# Shaping a minibinder for a YbhB/YbcL family protein

A site made largely of loops poses a chemical problem: a binder must cover uneven nonpolar surface while satisfying polar groups that would otherwise bond to water. The target here, a YbhB/YbcL family Raf kinase inhibitor-like protein from the Parcubacteria group, presents such a site. All structures and outcomes below are computed, and none has been tested experimentally.

Target sequence: MKLVSSAFEDTTPIPPEYTCDGNNINPPLSIQTAPPGTKSFTLIMSDPDAPGEIWIHWTMWNIPPDTSEIAAGISPKNASIPGTSNIARHAVEGTTSFNTKGYGGPCPPSGTHRYIFRLYALDIPLNIPLTSRVFQIEEAMRGHVLGDASLMGTYSK

Starting 64-residue minibinder: MEVSEFKRYLAKAKTLEEFRALREEVKRKYPAFFKEGGPEKIADRMEEAFQEFGPEALAGWALH

Predicted structure:
Amino acid sequence: MKLVSSAFEDTTPIPPEYTCDGNNINPPLSIQTAPPGTKSFTLIMSDPDAPGEIWIHWTMWNIPPDTSEIAAGISPKNASIPGTSNIARHAVEGTTSFNTKGYGGPCPPSGTHRYIFRLYALDIPLNIPLTSRVFQIEEAMRGHVLGDASLMGTYSK
Amino acid sequence: MEVSEFKRYLAKAKTLEEFRALREEVKRKYPAFFKEGGPEKIADRMEEAFQEFGPEALAGWALH
């Protein structure tokens, strides 16, 4: 399984459009070669370079198993957009370290930070509260991960 | 004005009324900063966090 973006290559800068210096929307993501038996995906975006604990920028679970594309700008979700796919109808966005739901773009105060998009292919859908944070998501995934993939982008001001 | 400075400034608020007043002050002083819509969206999300969890919800926003 691979996770890629049409907007940036792994280990390269995230375009400003997807950051606090632009529209602060999620970048486009593509899911390639899901493991057989995948019933859902979970996506977690983190900044490991922030002072203190790892900062969670985005979480989404119950992404449909037939998903190949996560379109740019689907987050935070307006549920009424026509053609916004099964993601808008089925996927759940959790509470981030910003204490909000949905994508919060890179905005490092200084230096270059790494931003890691990690995708998990699961053998079940998750049945957890809509307010779940990364700890509850990770506990619910335990024993159900068929495979995972990472995409890393950098950002500096 | 930088976005991290803006976040830090709004995070000083101890009440929702104060948050809204600080937001309006920056908008008046730096209208070009708001022209592209990004800061408005960030302020909307900060206000949402403040309403749900109180002033402590904004801790760390300026570092990420």

The binder meets the target with helix 1, helix 4 and its C-terminal loop. Each variant is made from, and compared with, the current lead, which is initially the starting design. Residues belong to the binder unless identified as the target's.

## Helix 4 and the C-terminus

A49L with F53H is expected to reduce affinity. Both original helix 4 residues rest against target N99, and the variant cannot be placed reliably on the target. Leucine may crowd this patch, or histidine may cover it less well.

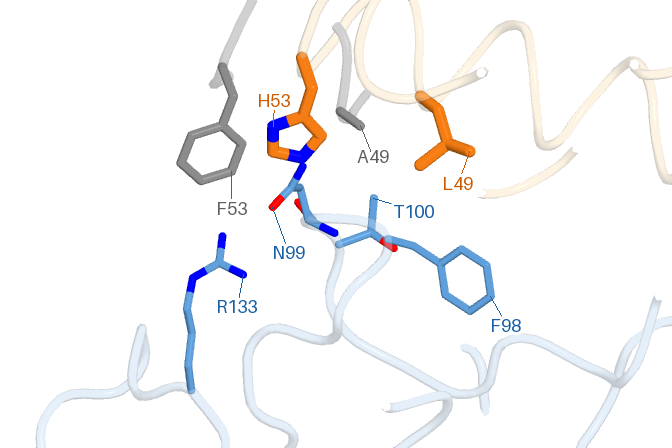
A49L and F53H near target F98, N99, T100 and R133, with old side chains gray, new ones orange and target residues blue. In every panel, a dashed line is a polar contact in that particular model; some don't hold up in repeat predictions, and the text doesn't count them.

A62L gives a poorer predicted binder. This loop alanine only grazes target C107 and P109, and no dependable complex emerges with leucine. A lightly engaged position may still lack room to grow.

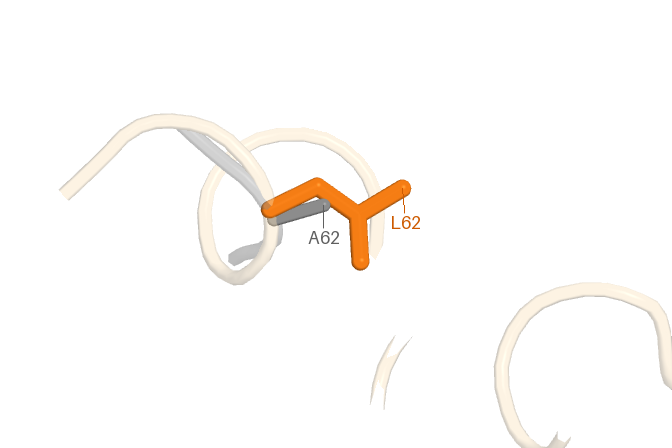
A62L, with no target residue close enough to be drawn.

For H64R, the predicted effect is negative. The terminal histidine lies against target A50, W55 and F98, and its backbone hydrogen-bonds to that of target C107. With arginine the binding mode is uncertain, perhaps because a long, charged side chain fits poorly here.

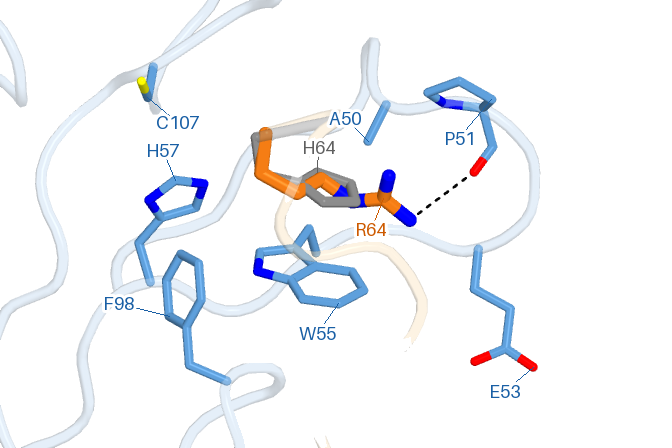
H64R beside target A50, W55, F98 and C107.

H64A is expected to enhance affinity, and this variant becomes the current lead. Alanine gives up target A50 and F98 but keeps the packing on target W55 and the bond to target C107. Its backbone gains hydrogen bonds to target H57 and Y115, suggesting that a small side chain lets the terminus settle against the strands. Elsewhere, L63 now meets target P51, and E2 approaches the like-charged target D21.

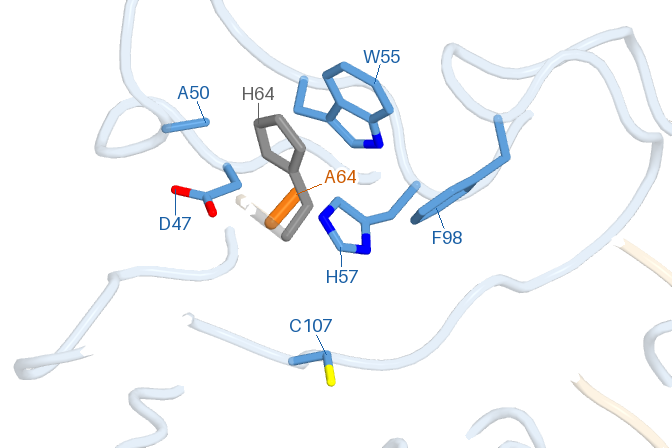
H64A beside target W55, H57, F98 and C107.

## The C-terminal loop and helix 1

S4Y with A57K is expected to be a much weaker binder. In the current lead, S4 on helix 1 hydrogen-bonds to target K157, while the loop residue A57 touches target N99 and bonds to it through its backbone. The variant has no convincing placement, and either larger side chain could be responsible.

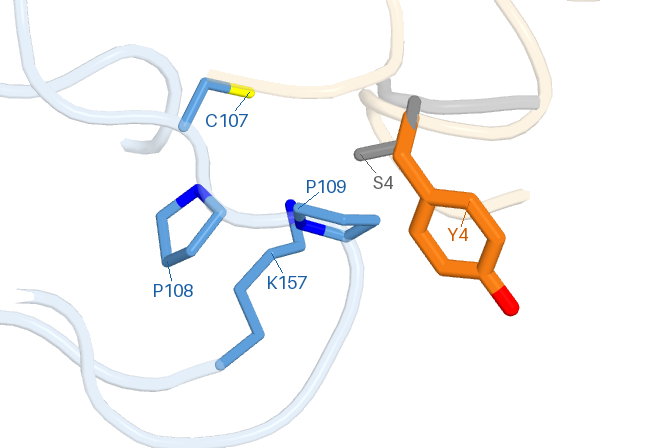
S4Y near target C107, P108, P109 and K157.

Combining W61R and A64Y has a strongly negative predicted effect. W61 covers target F98 and T100 and hydrogen-bonds to the backbone of target F98, while A64 sits against target W55. No reliable complex remains, plausibly through loss of the indole ring, crowding at the terminus, or both.

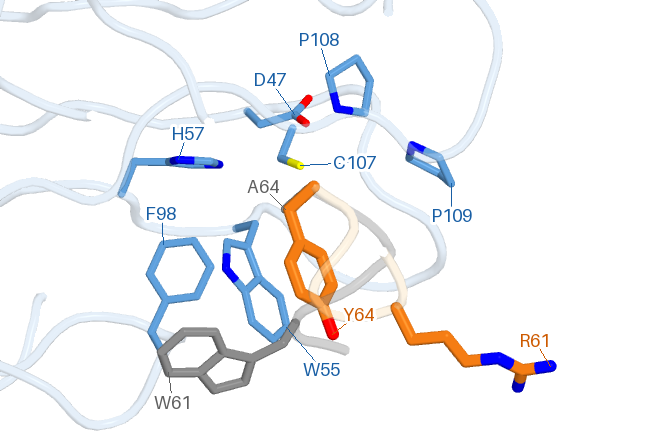
W61R and A64Y with target W55, H57, F98 and C107.

W61Q alone is expected to reduce affinity sharply. Glutamine can donate a hydrogen bond, as tryptophan does to target F98, yet the binder's position becomes uncertain. The broad ring lying over target F98 and T100 therefore seems important.

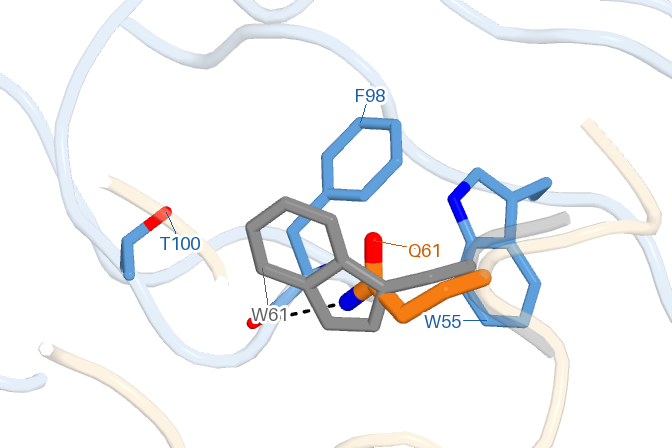
W61Q beside target W55, F98 and T100.

A57S with L63G is a poorer predicted binder. Serine preserves alanine's contacts with target N99, whereas glycine merely brushes target P51, where leucine had packed. S4 gains contact with target P109, A64 meets target F98, and E2 leaves target D21, but these do not compensate. Lost packing or added flexibility at 63 is a plausible cause, though neither substitution is tested alone.

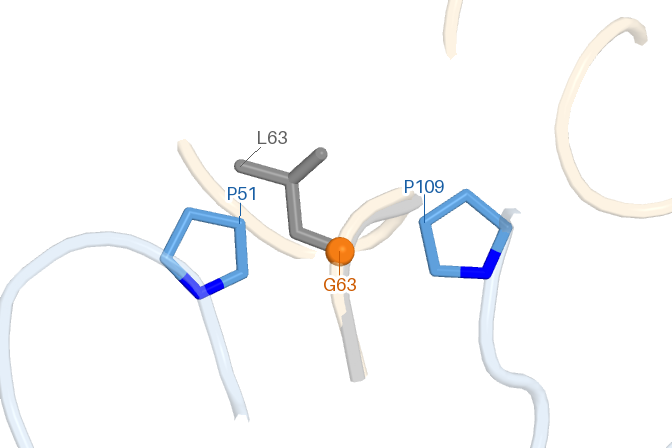
L63G beside target P51 and P109.

Together, V3R and K7R are expected to reduce affinity. On helix 1, V3 covers target C20 and C107, while K7 scarcely reaches the latter. The variant finds no clear placement, possibly because this nonpolar, sulfur-rich patch accommodates charged guanidinium groups poorly.

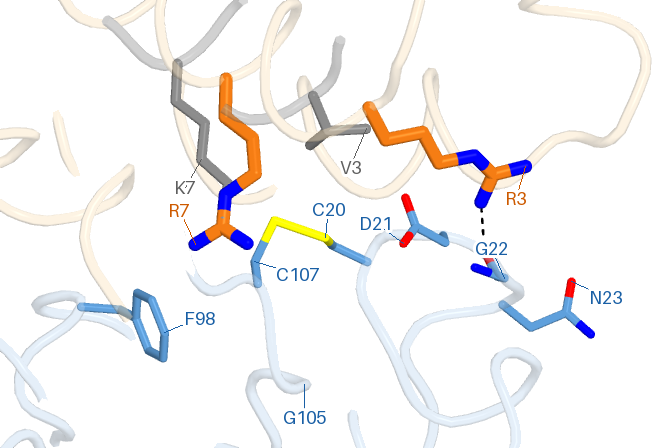
V3R and K7R near target C20, D21, N23 and C107.

G60M with W61I yields a far poorer predicted binder. G60 only skims target W55, but W61 supplies packing and a hydrogen bond at target F98, and the altered loop gives no trustworthy complex. Isoleucine lacks both the ring and its donor, although replacing glycine could also strain the loop.

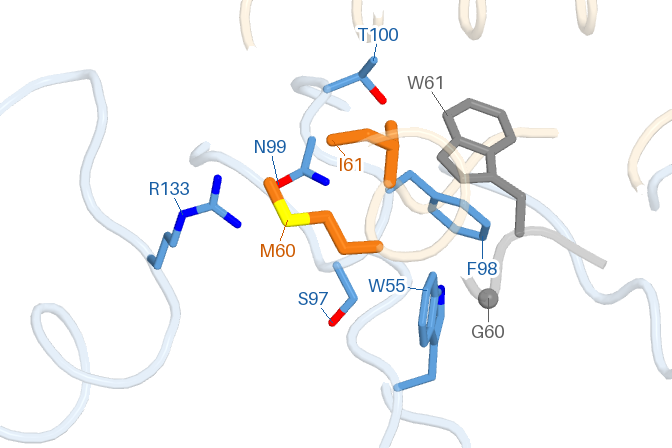
G60M and W61I, laid onto the earlier design's pose, near target W55, F98, N99 and T100.

W61Y is expected to be a weaker binder. The contacts with target F98 and T100 can no longer be assigned reliably. The penalty is smaller than for glutamine, suggesting that another aromatic ring replaces only part of what the indole offers.

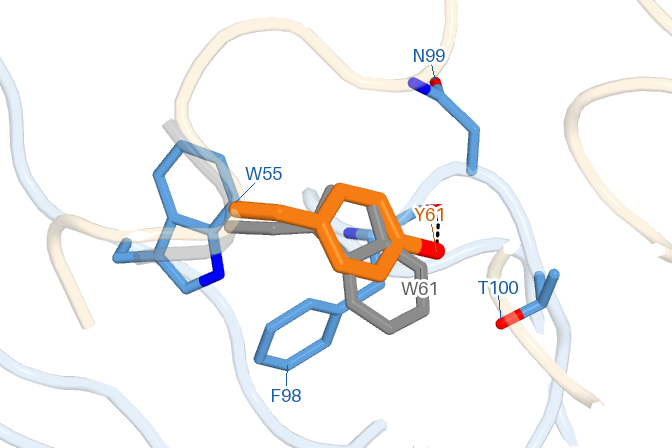
W61Y beside target W55, F98, N99 and T100.

For V3M with L63K, the predicted effect is positive, and both substitutions are carried forward. Methionine keeps valine's contacts with target C20 and C107. Lysine retains leucine's packing on target P51, adds a hydrogen bond to that residue's backbone and reaches target W55, as suits a hydrocarbon chain tipped with an amine. Elsewhere, S4, K41 and E48 gain packing, E2 moves away from target D21, and W61 loses its packing on target T100. Neither substitution can be credited separately.

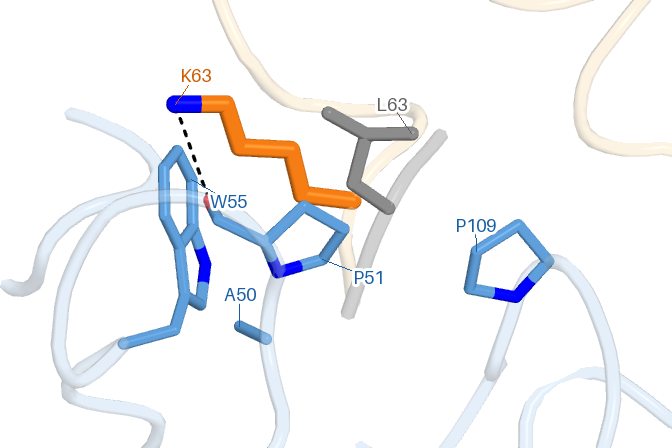
L63K beside target A50, P51, W55 and P109.

## Around the target's cysteines and prolines

S4N with G38V is expected to be a stronger binder and becomes the current lead. Position 4 trades packing on target P109 for hydrogen bonds to the backbone of target C107 and P108, a natural role for an amide. On helix 4, G38 hardly meets the target, whereas valine rests on target N23. E2 gains a salt bridge with target K157 and R45 a bond to the backbone of target G102, while K41, I42 and E48 lose packing. The benefit could come from either substitution or both.

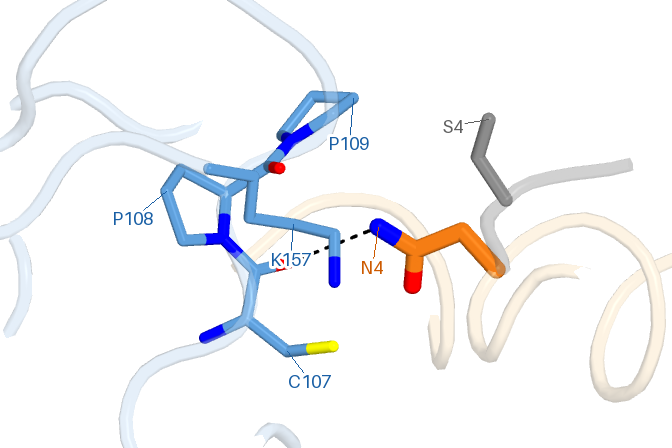
S4N beside target C107, P108, P109 and K157.

K63F leaves predicted affinity about the same and is not kept. In the current lead, K63 simply lies against target P51, without the earlier hydrogen bond. Phenylalanine holds that contact and adds target P109, but E2 and W61 lose some packing and N4 switches a bond from target P108 to target K157. The gains and losses may cancel.

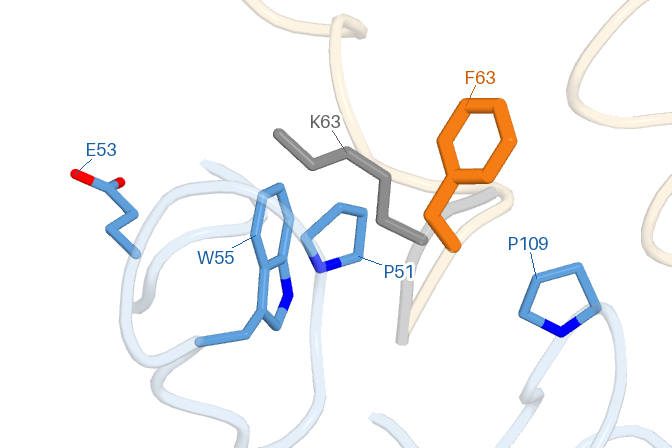
K63F near target P51, E53, W55 and P109.

K7Y with Q51K has a neutral predicted effect, so the current lead stands. Tyrosine settles on target C107, which lysine only grazed, while position 51 on helix 4 makes no lasting target contact in either form. N4 gains target K157 and I42 gains target N24, but N4 loses its bond to target P108 and E2 its packing on target K157.

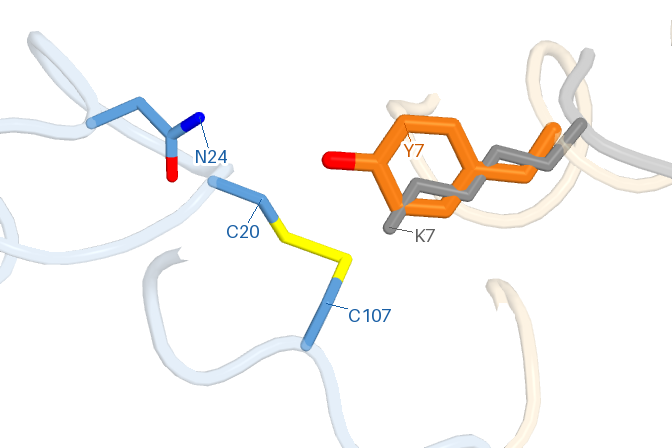
K7Y near target C20, N24 and C107.

## The two ends of the binder

E48L with A64Y is expected to reduce affinity greatly. E48 on helix 4 has only glancing contact with target T100, whereas A64 nestles against target W55 and H57 with its backbone hydrogen-bonded. The variant cannot be positioned with confidence. Both variants containing A64Y fare badly, which points to crowding at the terminus without isolating it.

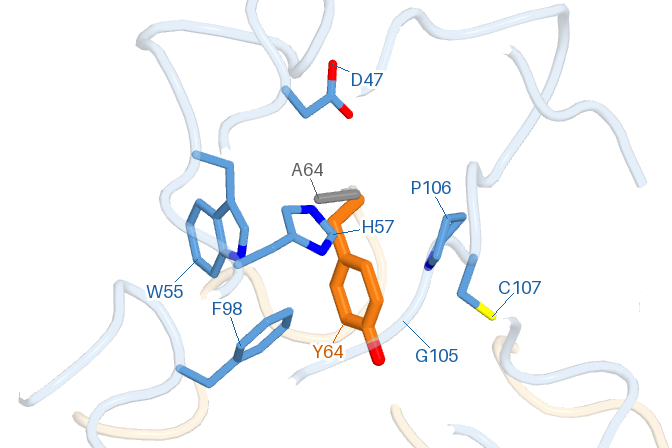
A64Y among target D47, W55, H57, F98 and C107.

K7Y alone makes no appreciable difference to predicted affinity and is not adopted. The ring again turns a marginal contact with target C107 into packing, with the same shifts at E2, N4 and I42, and A57 loses its packing on target N99. An added contact need not improve the interface as a whole.

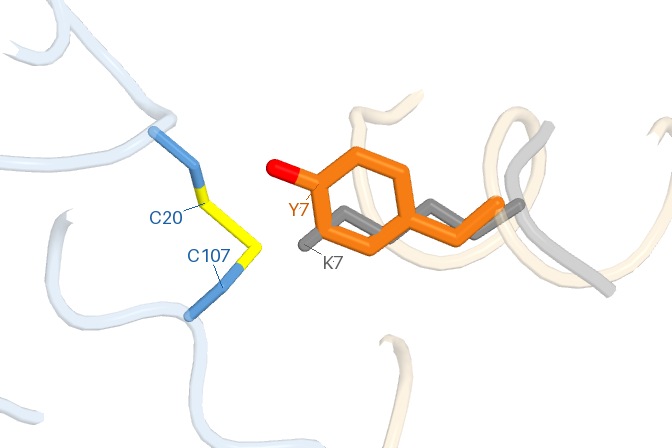
K7Y beside target C20 and C107.

E2R produces a much poorer predicted binder. Glutamate, in the N-terminal loop, lies against target K157 and forms a salt bridge with it, whereas arginine finds no steady partner. Reversing the charge probably replaces attraction with repulsion.

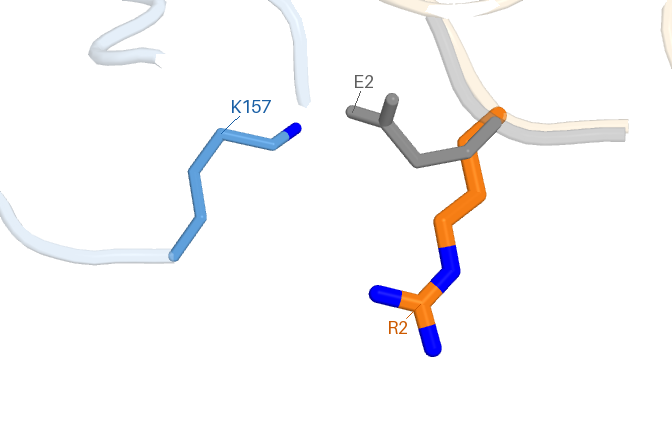
E2R beside target K157.

## What the site asks of a binder

The best design overall carries V3M, S4N, G38V, L63K and H64A. It is a far better predicted binder than the starting design, and its interface is modelled with confidence.

Final sequence: MEMNEFKRYLAKAKTLEEFRALREEVKRKYPAFFKEGVPEKIADRMEEAFQEFGPEALAGWAKA

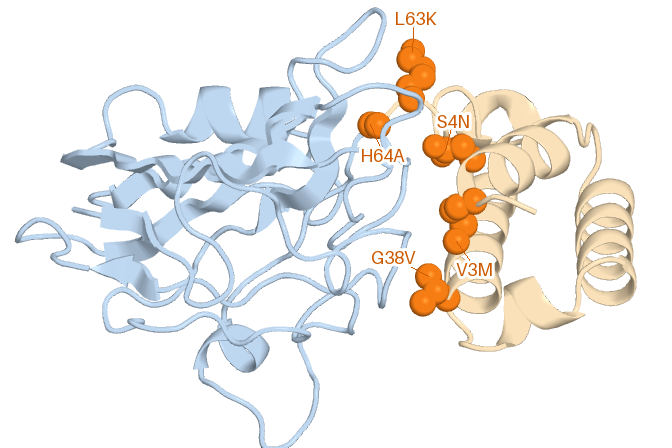
The final complex, with the target pale blue, the binder pale orange and side chains that differ from the start as orange spheres.

In the C-terminal loop, the predictions favor tryptophan at 61, over target F98 and T100, and a small residue, alanine, at 64, whose backbone can reach target H57, Y115 and C107. Position 63 appears to need enough side chain to cover target P51, with lysine and phenylalanine serving about equally.

At the other end, they favor an acidic residue at 2, facing target K157. A nonpolar residue at 3 against target C20 and C107, asparagine at 4 bonding to the target backbone, and valine at 38 on target N23 also fit, though their support comes from paired substitutions. A49, F53 and A57 surround target N99 and are best retained on this evidence. R45 hydrogen-bonds along target T100 to Y103, but is never varied.

The predictions argue against reversing the charge at 2, replacing W61, and placing leucine at 62 or arginine at 64. Less directly, they disfavor tyrosine at 64, glycine at 63, arginines by the target's cysteines, and bulky residues at 4 and 57 together.